Target, large ribosomal subunit protein uL29 (Terrabacteria group): MPDSARSTRDFLEQLRNSTDSELEDRIAHIQESLYNLRFRLASGQIEDPKRVRKYRKAIARIKTIQRERAMQGR

Starting nanobody, numbered sequentially along the chain: QLQLVESGGGLVQAGGSMRLSCAASGTISGYAMGWHRQAPGKQRELVARIGSLRTVYDDSVKGRFTISRDNTKNTVYLQMNSLKVEDTAVYYCAARPTNSDNPYRLGIEYWGQGTQVTVSS

A model of the two together, with the target as the first chain:
Amino acid sequence: MPDSARSTRDFLEQLRNSTDSELEDRIAHIQESLYNLRFRLASGQIEDPKRVRKYRKAIARIKTIQRERAMQGR
Amino acid sequence: QLQLVESGGGLVQAGGSMRLSCAASGTISGYAMGWHRQAPGKQRELVARIGSLRTVYDDSVKGRFTISRDNTKNTVYLQMNSLKVEDTAVYYCAARPTNSDNPYRLGIEYWGQGTQVTVSS
């Protein structure tokens, strides 16, 4: 997998080129990172809630692609 | 800076079993760890990942391979059972931090050098 995506366009391109298992991997990783972010916010280590919204948007974009594939018969 | 060293690869007959190890040079508790593989002429692909919350397997290995980790030894394992010729590949250990500020990044930060697994019929 590529090391990074710096834009929404780049991110979406990477997702479209990913296997179903790689999409599941990406969701799992983002969910774990979001869990850690929420802990850091609750403990006062950081104060930027906009990051949570970024994480949620990323998950939603992946789930949209998964749904599209399921409707097309994969 | 985490260094990852894979071991345990080799030649095995189809239907056999093999266990790969990935020794890390430092603590892995802040990372999601994974195994990827690259067969000749193909792109590197996910085999399995293990984080603190979720474990994910590629459909091609589900039910046959098990990823595990021992944080006290900073080691990740891949138990491979019921091996098939198509499992032949170089297997790479990967580490991805779980505290990234940008969820659009793939996040794999460190790769090992790989260990060859060859499954003969």
């Amino acid at each position: 997998m590529p090391d990074s995506a710096r834009s929404t366009r780049d991110f979406l391109e990477q997702l479209r080129n990913s296997t179903d298992s790689e999409l599941e991997d990406r969701i799992a990783h983002i969910q774990e990172s979001l869990y850690n972010l929420r802990f850091r916010l609750a403990s006062g280590q950081i104060e930027d809630p906009k990051r949570v919204r970024k994480y949620r948007k990323a998950i939603a974009r992946i789930k949209t692609i998964q749904r599209e594939r399921a409707m097309q018969g994969r | 800076q985490l260094q990852l060293v894979e071991s345990g690869g080799g030649l095995v007959q189809a239907g056999g079993s093999m266990r790969l190890s990935c020794a890390a040079s430092g603590t892995i508790s802040g990372y999601a760890m994974g195994w990827h593989r690259q067969a000749p002429g193909k792109q590197r692909e996910l085999v399995a990942r293990i984080g603190s919350l979720r474990t994910v397997y590629d459909d091609s290995v589900k039910g046959r391979f098990t990823i595990s980790r021992d944080n006290t030894k900073n080691t990740v394992y891949l138990q491979m059972n019921s091996l098939k010729v198509e499992d032949t590949a170089v297997y790479y250990c990967a580490a991805r931090p779980t505290n990234s500020d940008n969820p659009y990044r793939l996040g794999i930060e460190y790769w090992g050098q790989g260990t060859q697994v060859t499954v003969s019929s």

All structures and binding changes here are computed predictions, not lab measurements.

## Step 1: D101Y, R105Q

Following D101Y and R105Q in CDR3, the target is predicted to be bound about as well as by the starting design, which remains the parent. Position 101 trades its salt bridge with target R51 for packing against L37, R40 and R51 and a hydrogen bond to R40. Q105 loses the arginine's contact with target S4. Gains and losses may cancel.

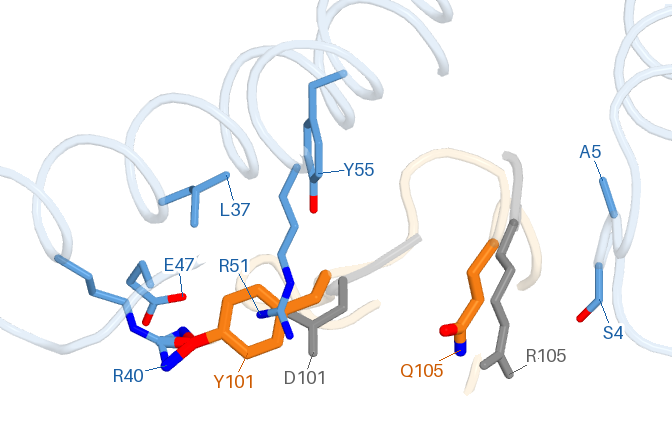
D101Y and R105Q near target S4, R40 and R51, with old side chains gray, new ones orange and target residues blue. In every panel, a dashed line is a polar contact in that particular model; only those that persist from model to model count as bonds in the text.

## Step 2: D101Y, N102D

The D101Y, N102D variant gives a predicted affinity gain and becomes the parent. Y101 again swaps the salt bridge with target R51 for packing. Where N102 only grazes target Y55, D102 pairs with target K54, plausibly giving CDR3 another charged anchor on this basic patch.

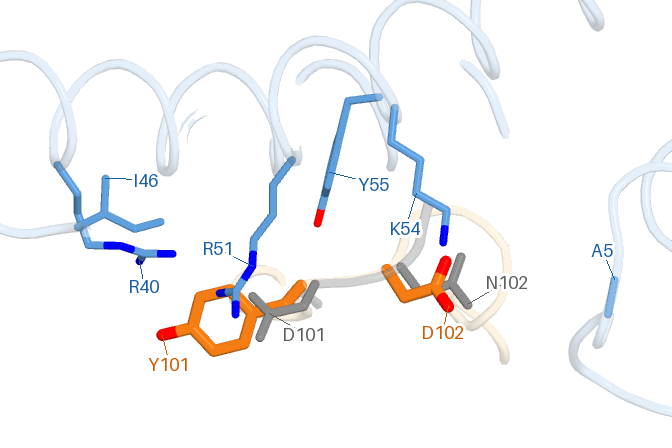
D101Y and N102D near target R51, K54 and Y55.

## Step 3: A32S, R54K, Y101F, D102G

With A32S, R54K, Y101F and D102G, the binder is expected to bind much as before, so the parent stays. In CDR2, lysine keeps the arginine's contacts with target A28 and Q31, while CDR1 position 32 remains peripheral. F101 hardly reaches target R51, and G102 loses the bridge to target K54. The contacts do not explain why this costs so little.

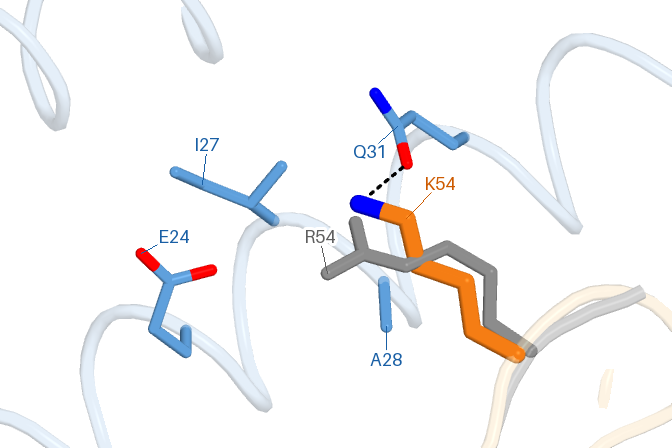
R54K near target E24, A28 and Q31.

## Step 4: L53E, Y101D

L53E and Y101D leave the modelled hold on the target looser than the parent's, and are dropped. D101 regains its salt bridge with target R51, but the pose shifts. In CDR2, leucine's packing against target E32 and Y35 gives way to a backbone hydrogen bond to E32. A carboxylate may be a poor substitute for that nonpolar surface.

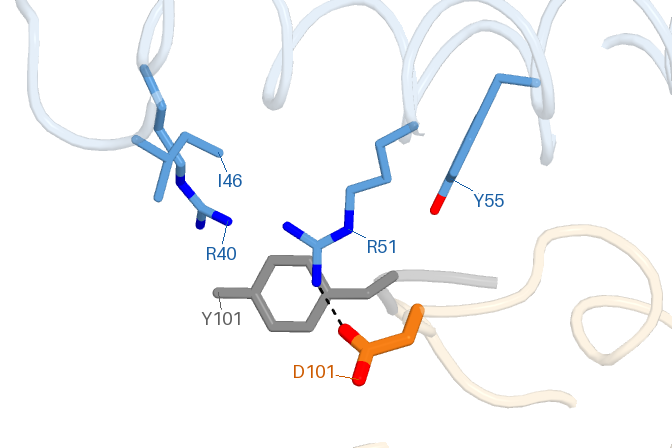
Y101D near target R40, R51 and Y55.

## Step 5: A32N, D58Q

For the A32N, D58Q variant, predicted affinity declines, and the parent stays. N32 settles against target E32, but Q58 in CDR2 loses the aspartate's hydrogen bond and packing with target S21. Binder L46 also slips off target S21 and E22, suggesting that this end of the helix is less well held.

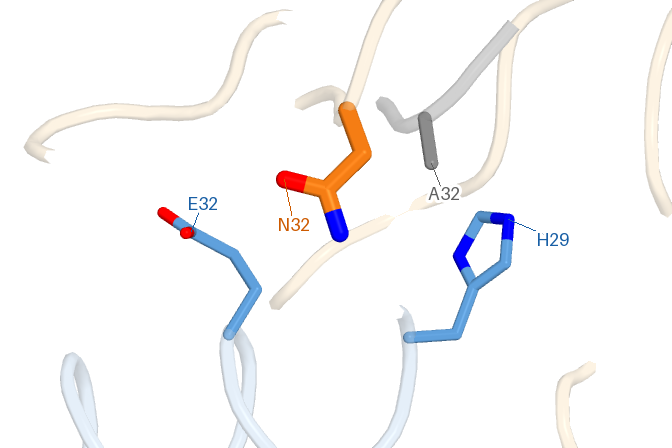
A32N near target H29 and E32.

## Step 6: G51S, T98R, Y101D, L106D

Our calculations indicate that G51S, T98R, Y101D and L106D together favor complex formation, making this the new parent. D101 restores the salt bridge with target R51, which may help. S51 makes only light contact, R98 stays against target E32 but loses hydrogen bonds to S33 and N36, and D106 gives up leucine's packing on target H29 and I30. These mixed changes leave the gain largely unexplained.

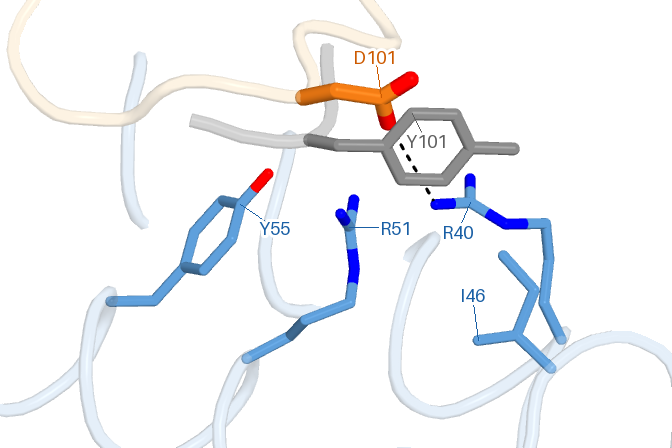
Y101D beside target R40, I46, R51 and Y55.

## Step 7: A32T, R96S, P103G, Y104F

Following A32T, R96S, P103G and Y104F, the target is predicted to be bound far worse than by the parent, which stays. The variant cannot be placed reliably. In the parent, R96 pairs with target D25, P103 rests against target I30, K54, Y55 and A58, and Y104 hydrogen-bonds to target R61. Removing a charge, a rigid ring and a hydroxyl could undermine several CDR3 anchors at once.

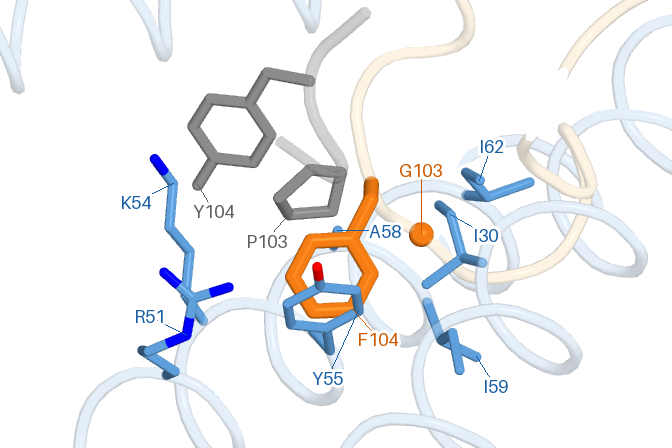
Y104F and P103G, laid onto the parent's pose, near target I30, K54, Y55 and A58.

## Step 8: R96T, D101Q

The R96T, D101Q variant shows a large predicted affinity loss and is discarded. T96 loses the salt bridge to target D25 and the hydrogen bond to H29, while Q101 loses the bridge to target R51. Neutralizing both CDR3 charges probably matters, though their shares cannot be separated.

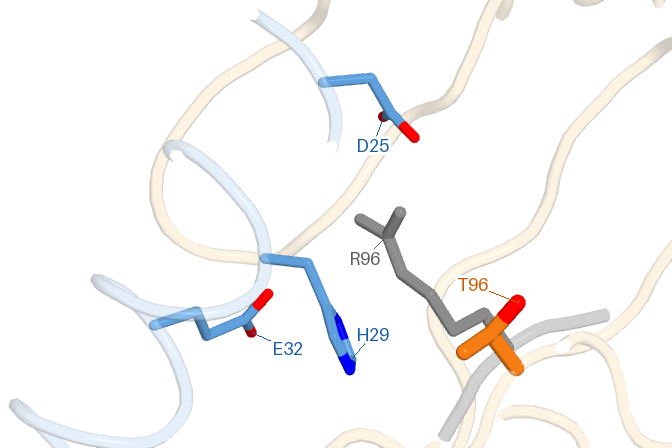
R96T near target D25, H29 and E32.

## Step 9: R54F, R105E

With R54F and R105E, the binder is expected to bind about as avidly as before, and the parent stays. F54 gives up a salt bridge to target E24 and a hydrogen bond to Q31, but its ring lies along A28, H29 and E32, perhaps compensating. Position 105 only skims the target with either charge.

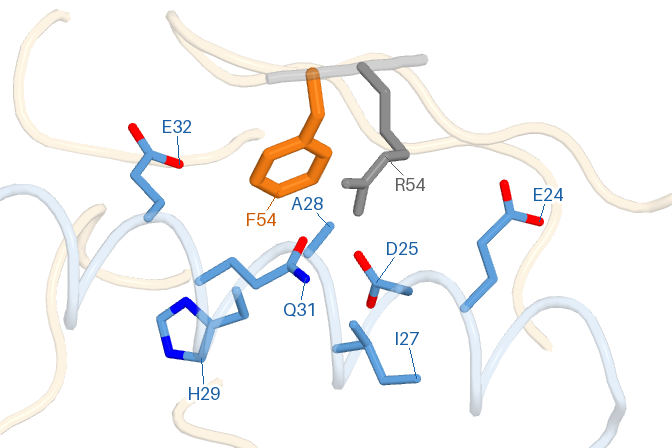
R54F near target E24, A28, H29 and E32.

## Step 10: L53K, R98Q

L53K and R98Q leave the computed hold on the target far looser, and neither is kept. K53 loses leucine's packing against target Q31 and E32, and Q98 largely lets go of E32. Binder S52 and R54 lose hydrogen bonds to the same stretch. As in step 4, a charge at 53 accompanies a loss, though neither step isolates it.

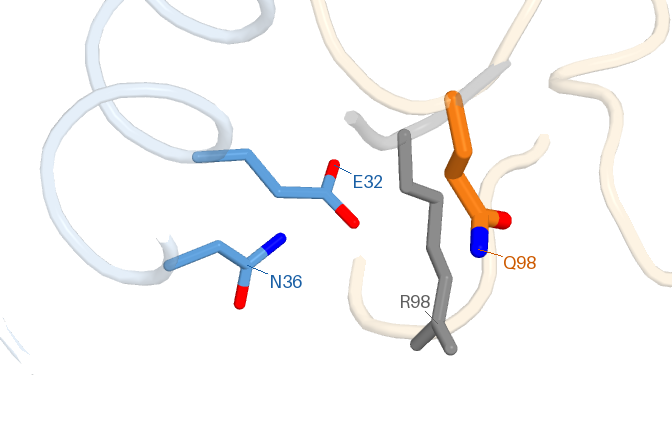
R98Q near target E32 and N36.

## Step 11: P97G, S100E

For the P97G, S100E variant, predicted affinity holds steady, and the parent stays. Position 97 brushes target H29 either way. E100 adds packing on H29 and keeps the backbone hydrogen bond to target Y55, a bond that presumably needs no particular side chain.

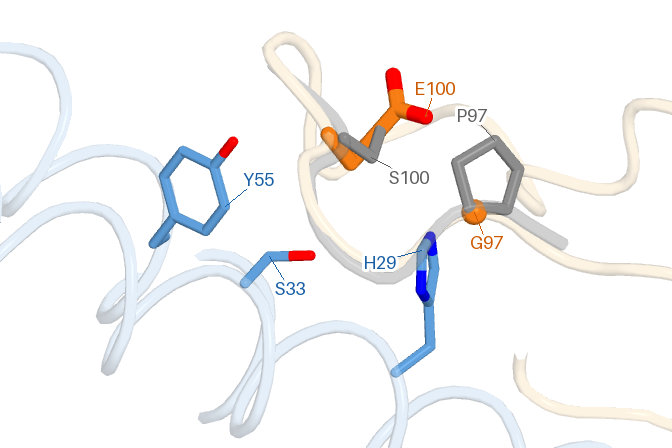
S100E and P97G near target H29, S33 and Y55.

## Step 12: V56I, P103W

Our calculations indicate that V56I and P103W favor complex formation, and both enter the parent. I56 in CDR2 covers target S21, E24 and D25, as valine does. W103 in CDR3 keeps proline's contacts with target I30, Y55 and A58, leaves K54, reaches M1, F11 and H29, and adds a backbone hydrogen bond to R26. The broad indole plausibly buries more nonpolar surface, although neither edit is tested alone.

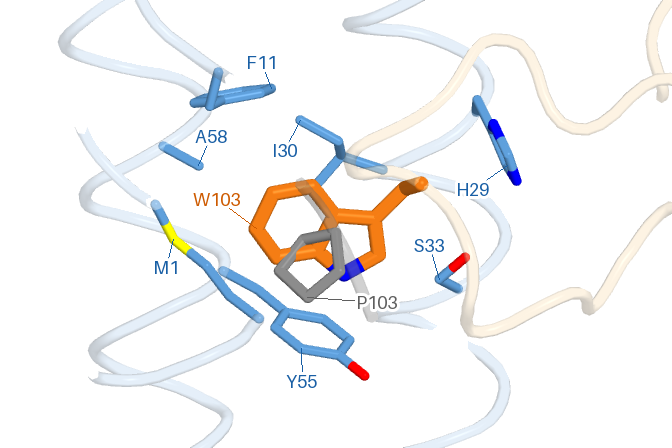
P103W among target M1, F11, H29, I30, Y55 and A58.

## Step 13: I56V, D106L

Following the reversions I56V and D106L, the target is predicted to be bound far worse, so the parent stays. V56 draws back from target S21, E24 and D25, while L106 meets target I30. Binder D101 loses a salt bridge with target R40. Both residues sit comfortably in earlier parents, so leucine may now compete with binder W103 for space at I30.

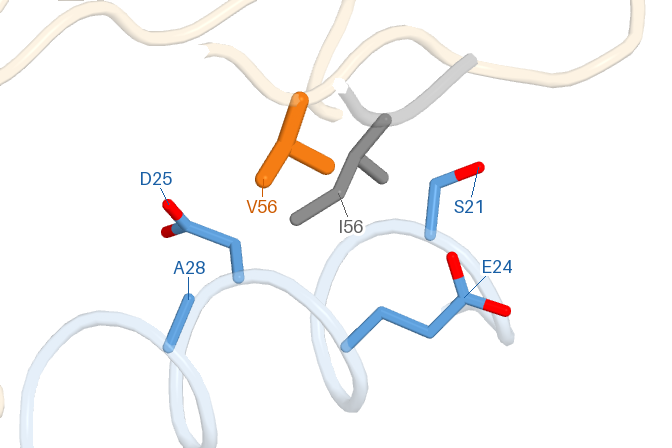
I56V near target S21, E24 and D25.

## Step 14: R49Y, R96K

The R49Y, R96K variant gives a large predicted affinity loss and is set aside, with no dependable model of its complex. In the parent, R49 in CDR2 and R96 in CDR3 both pair with target D25, and R96 also reaches target E32. Tyrosine removes one charge, and lysine may not span both acids as a guanidinium group can.

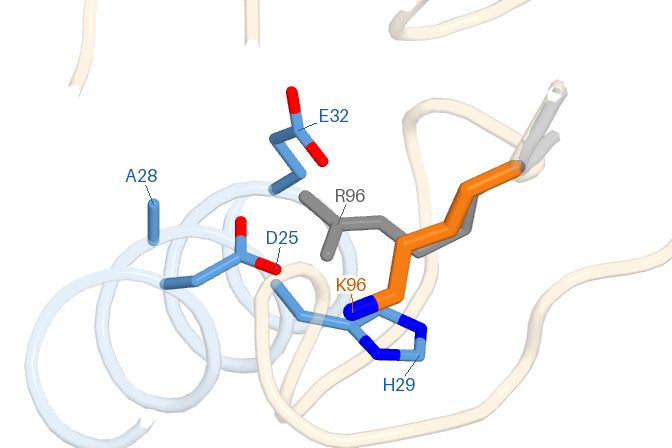
R96K, laid onto the parent's pose, near target D25, H29 and E32.

## Step 15: I56W, R105Y

With I56W and R105Y, the binder is expected to bind far less avidly, and the parent stays. The variant's placement is uncertain. Since R105 makes only glancing contacts while I56 lies against target S21, E24 and D25, crowding by tryptophan is a plausible but unproven cause.

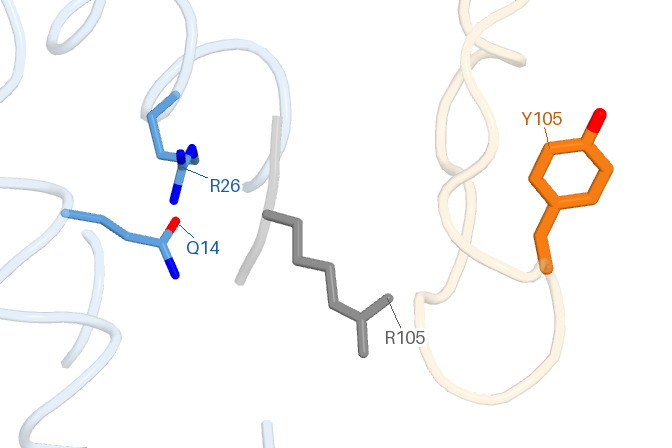
R105Y, laid onto the parent's pose, near target Q14 and R26.

## Step 16: S52F, D106G

S52F and D106G leave the modelled hold about as it was, and are not carried forward. F52 in CDR2 keeps the backbone hydrogen bond to target E32 and replaces serine's side-chain bond with packing. Position 106 remains marginal, suggesting that its charge contributes little.

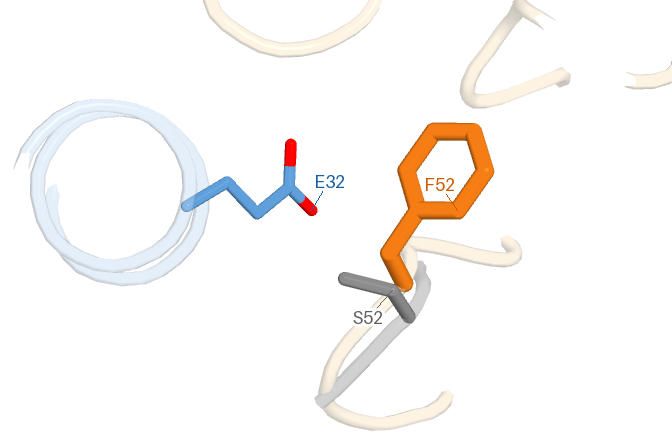
S52F beside target E32.

## Step 17: S52L, Y57S, D58L, R96N

For the S52L, Y57S, D58L, R96N variant, predicted affinity declines sharply, and the parent stays. No trustworthy binding mode emerges. Leucines cannot make the side-chain hydrogen bonds from positions 52 and 58 to target E32 and S21, and N96 cannot form salt bridges with target D25 and E32. Every variant lacking R96 fares far worse, though each carries other edits.

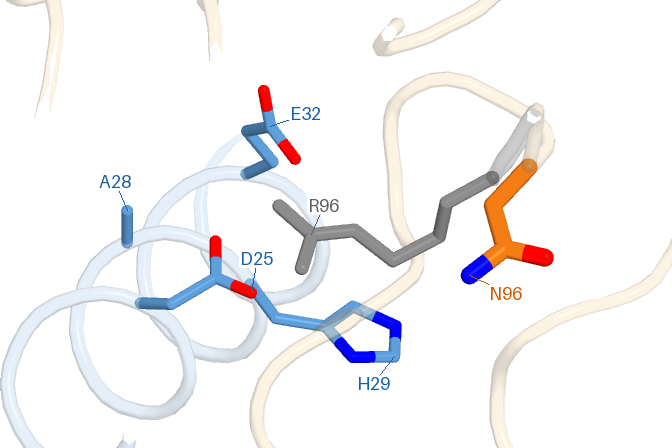
R96N, laid onto the parent's pose, near target D25, H29 and E32.

## Step 18: R54H, D101R

Our calculations indicate that R54H and D101R disfavor complex formation, and both are dropped. H54 keeps contact with target A28 but loses E24 and Q31. Where D101 pairs with target R40 and R51, R101 puts a positive charge beside both. Its new salt bridge with target E47 apparently does not make up for these changes.

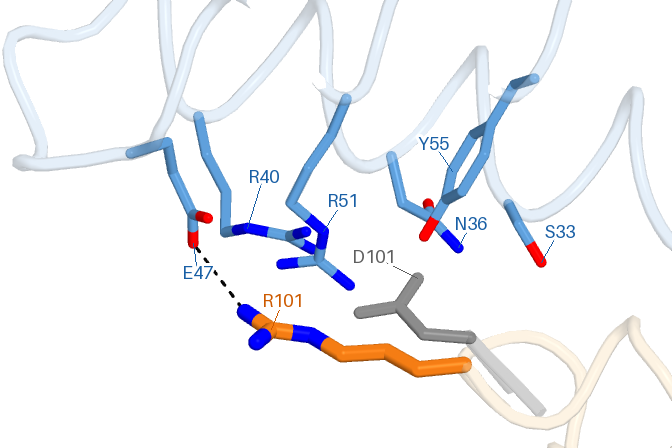
D101R near target R40, E47 and R51.

## Step 19: R49Q, I56R

Following R49Q and I56R, the target is predicted to be bound far worse, and the parent stays. The complex cannot be modelled with confidence. Q49 lacks the charge that pairs with target D25, and arginine at 56, despite the nearby acids, may be too long for the space isoleucine fills.

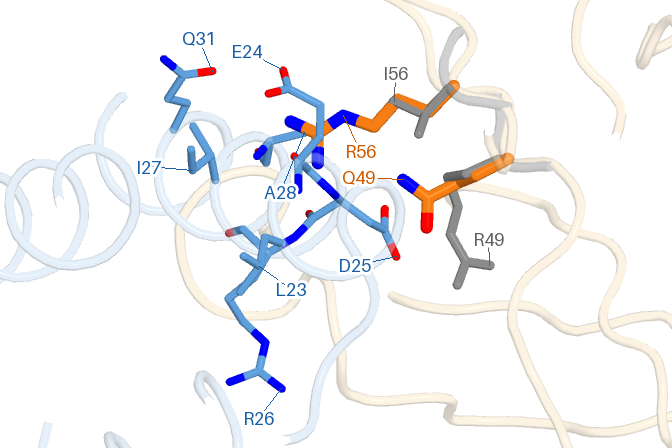
I56R and R49Q, laid onto the parent's pose, near target E24, D25 and A28.

## Final design

The best design comes from step 12 and is predicted to bind far better than the start, with a confidently modelled interface. It carries G51S, V56I, T98R, N102D, P103W and L106D.

Final sequence: QLQLVESGGGLVQAGGSMRLSCAASGTISGYAMGWHRQAPGKQRELVARISSLRTIYDDSVKGRFTISRDNTKNTVYLQMNSLKVEDTAVYYCAARPRNSDDWYRDGIEYWGQGTQVTVSS

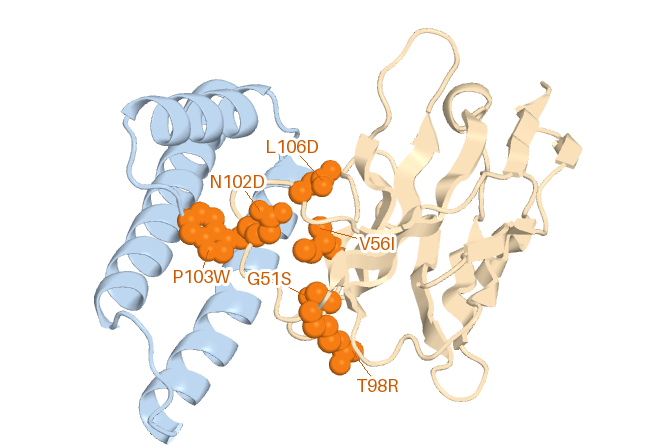
The final complex, with the target pale blue, the binder pale orange and side chains that differ from the start as orange spheres.

## What the predictions favor

Edits always come in groups here, so single-position preferences are inferences. Along the target's acidic helix, the predictions favor binder arginines at 49 and 96 facing D25, leucine at 53 against Q31 and E32, a compact branched residue such as isoleucine at 56, and aspartate at 58 bonding to S21. In CDR3 they favor tryptophan at 103 against target F11, I30 and Y55, and acidic residues at 101 and 102 toward the basic patch around target R51, although aromatics at 101 are tolerated.

Binder positions 52, 54, 97, 100 and 105 accept quite different side chains, and 106 takes aspartate or glycine. The predictions argue against replacing R49 or R96, or placing a charge at 53, a large residue at 56, a positive charge at 101, or leucine at 106 alongside W103.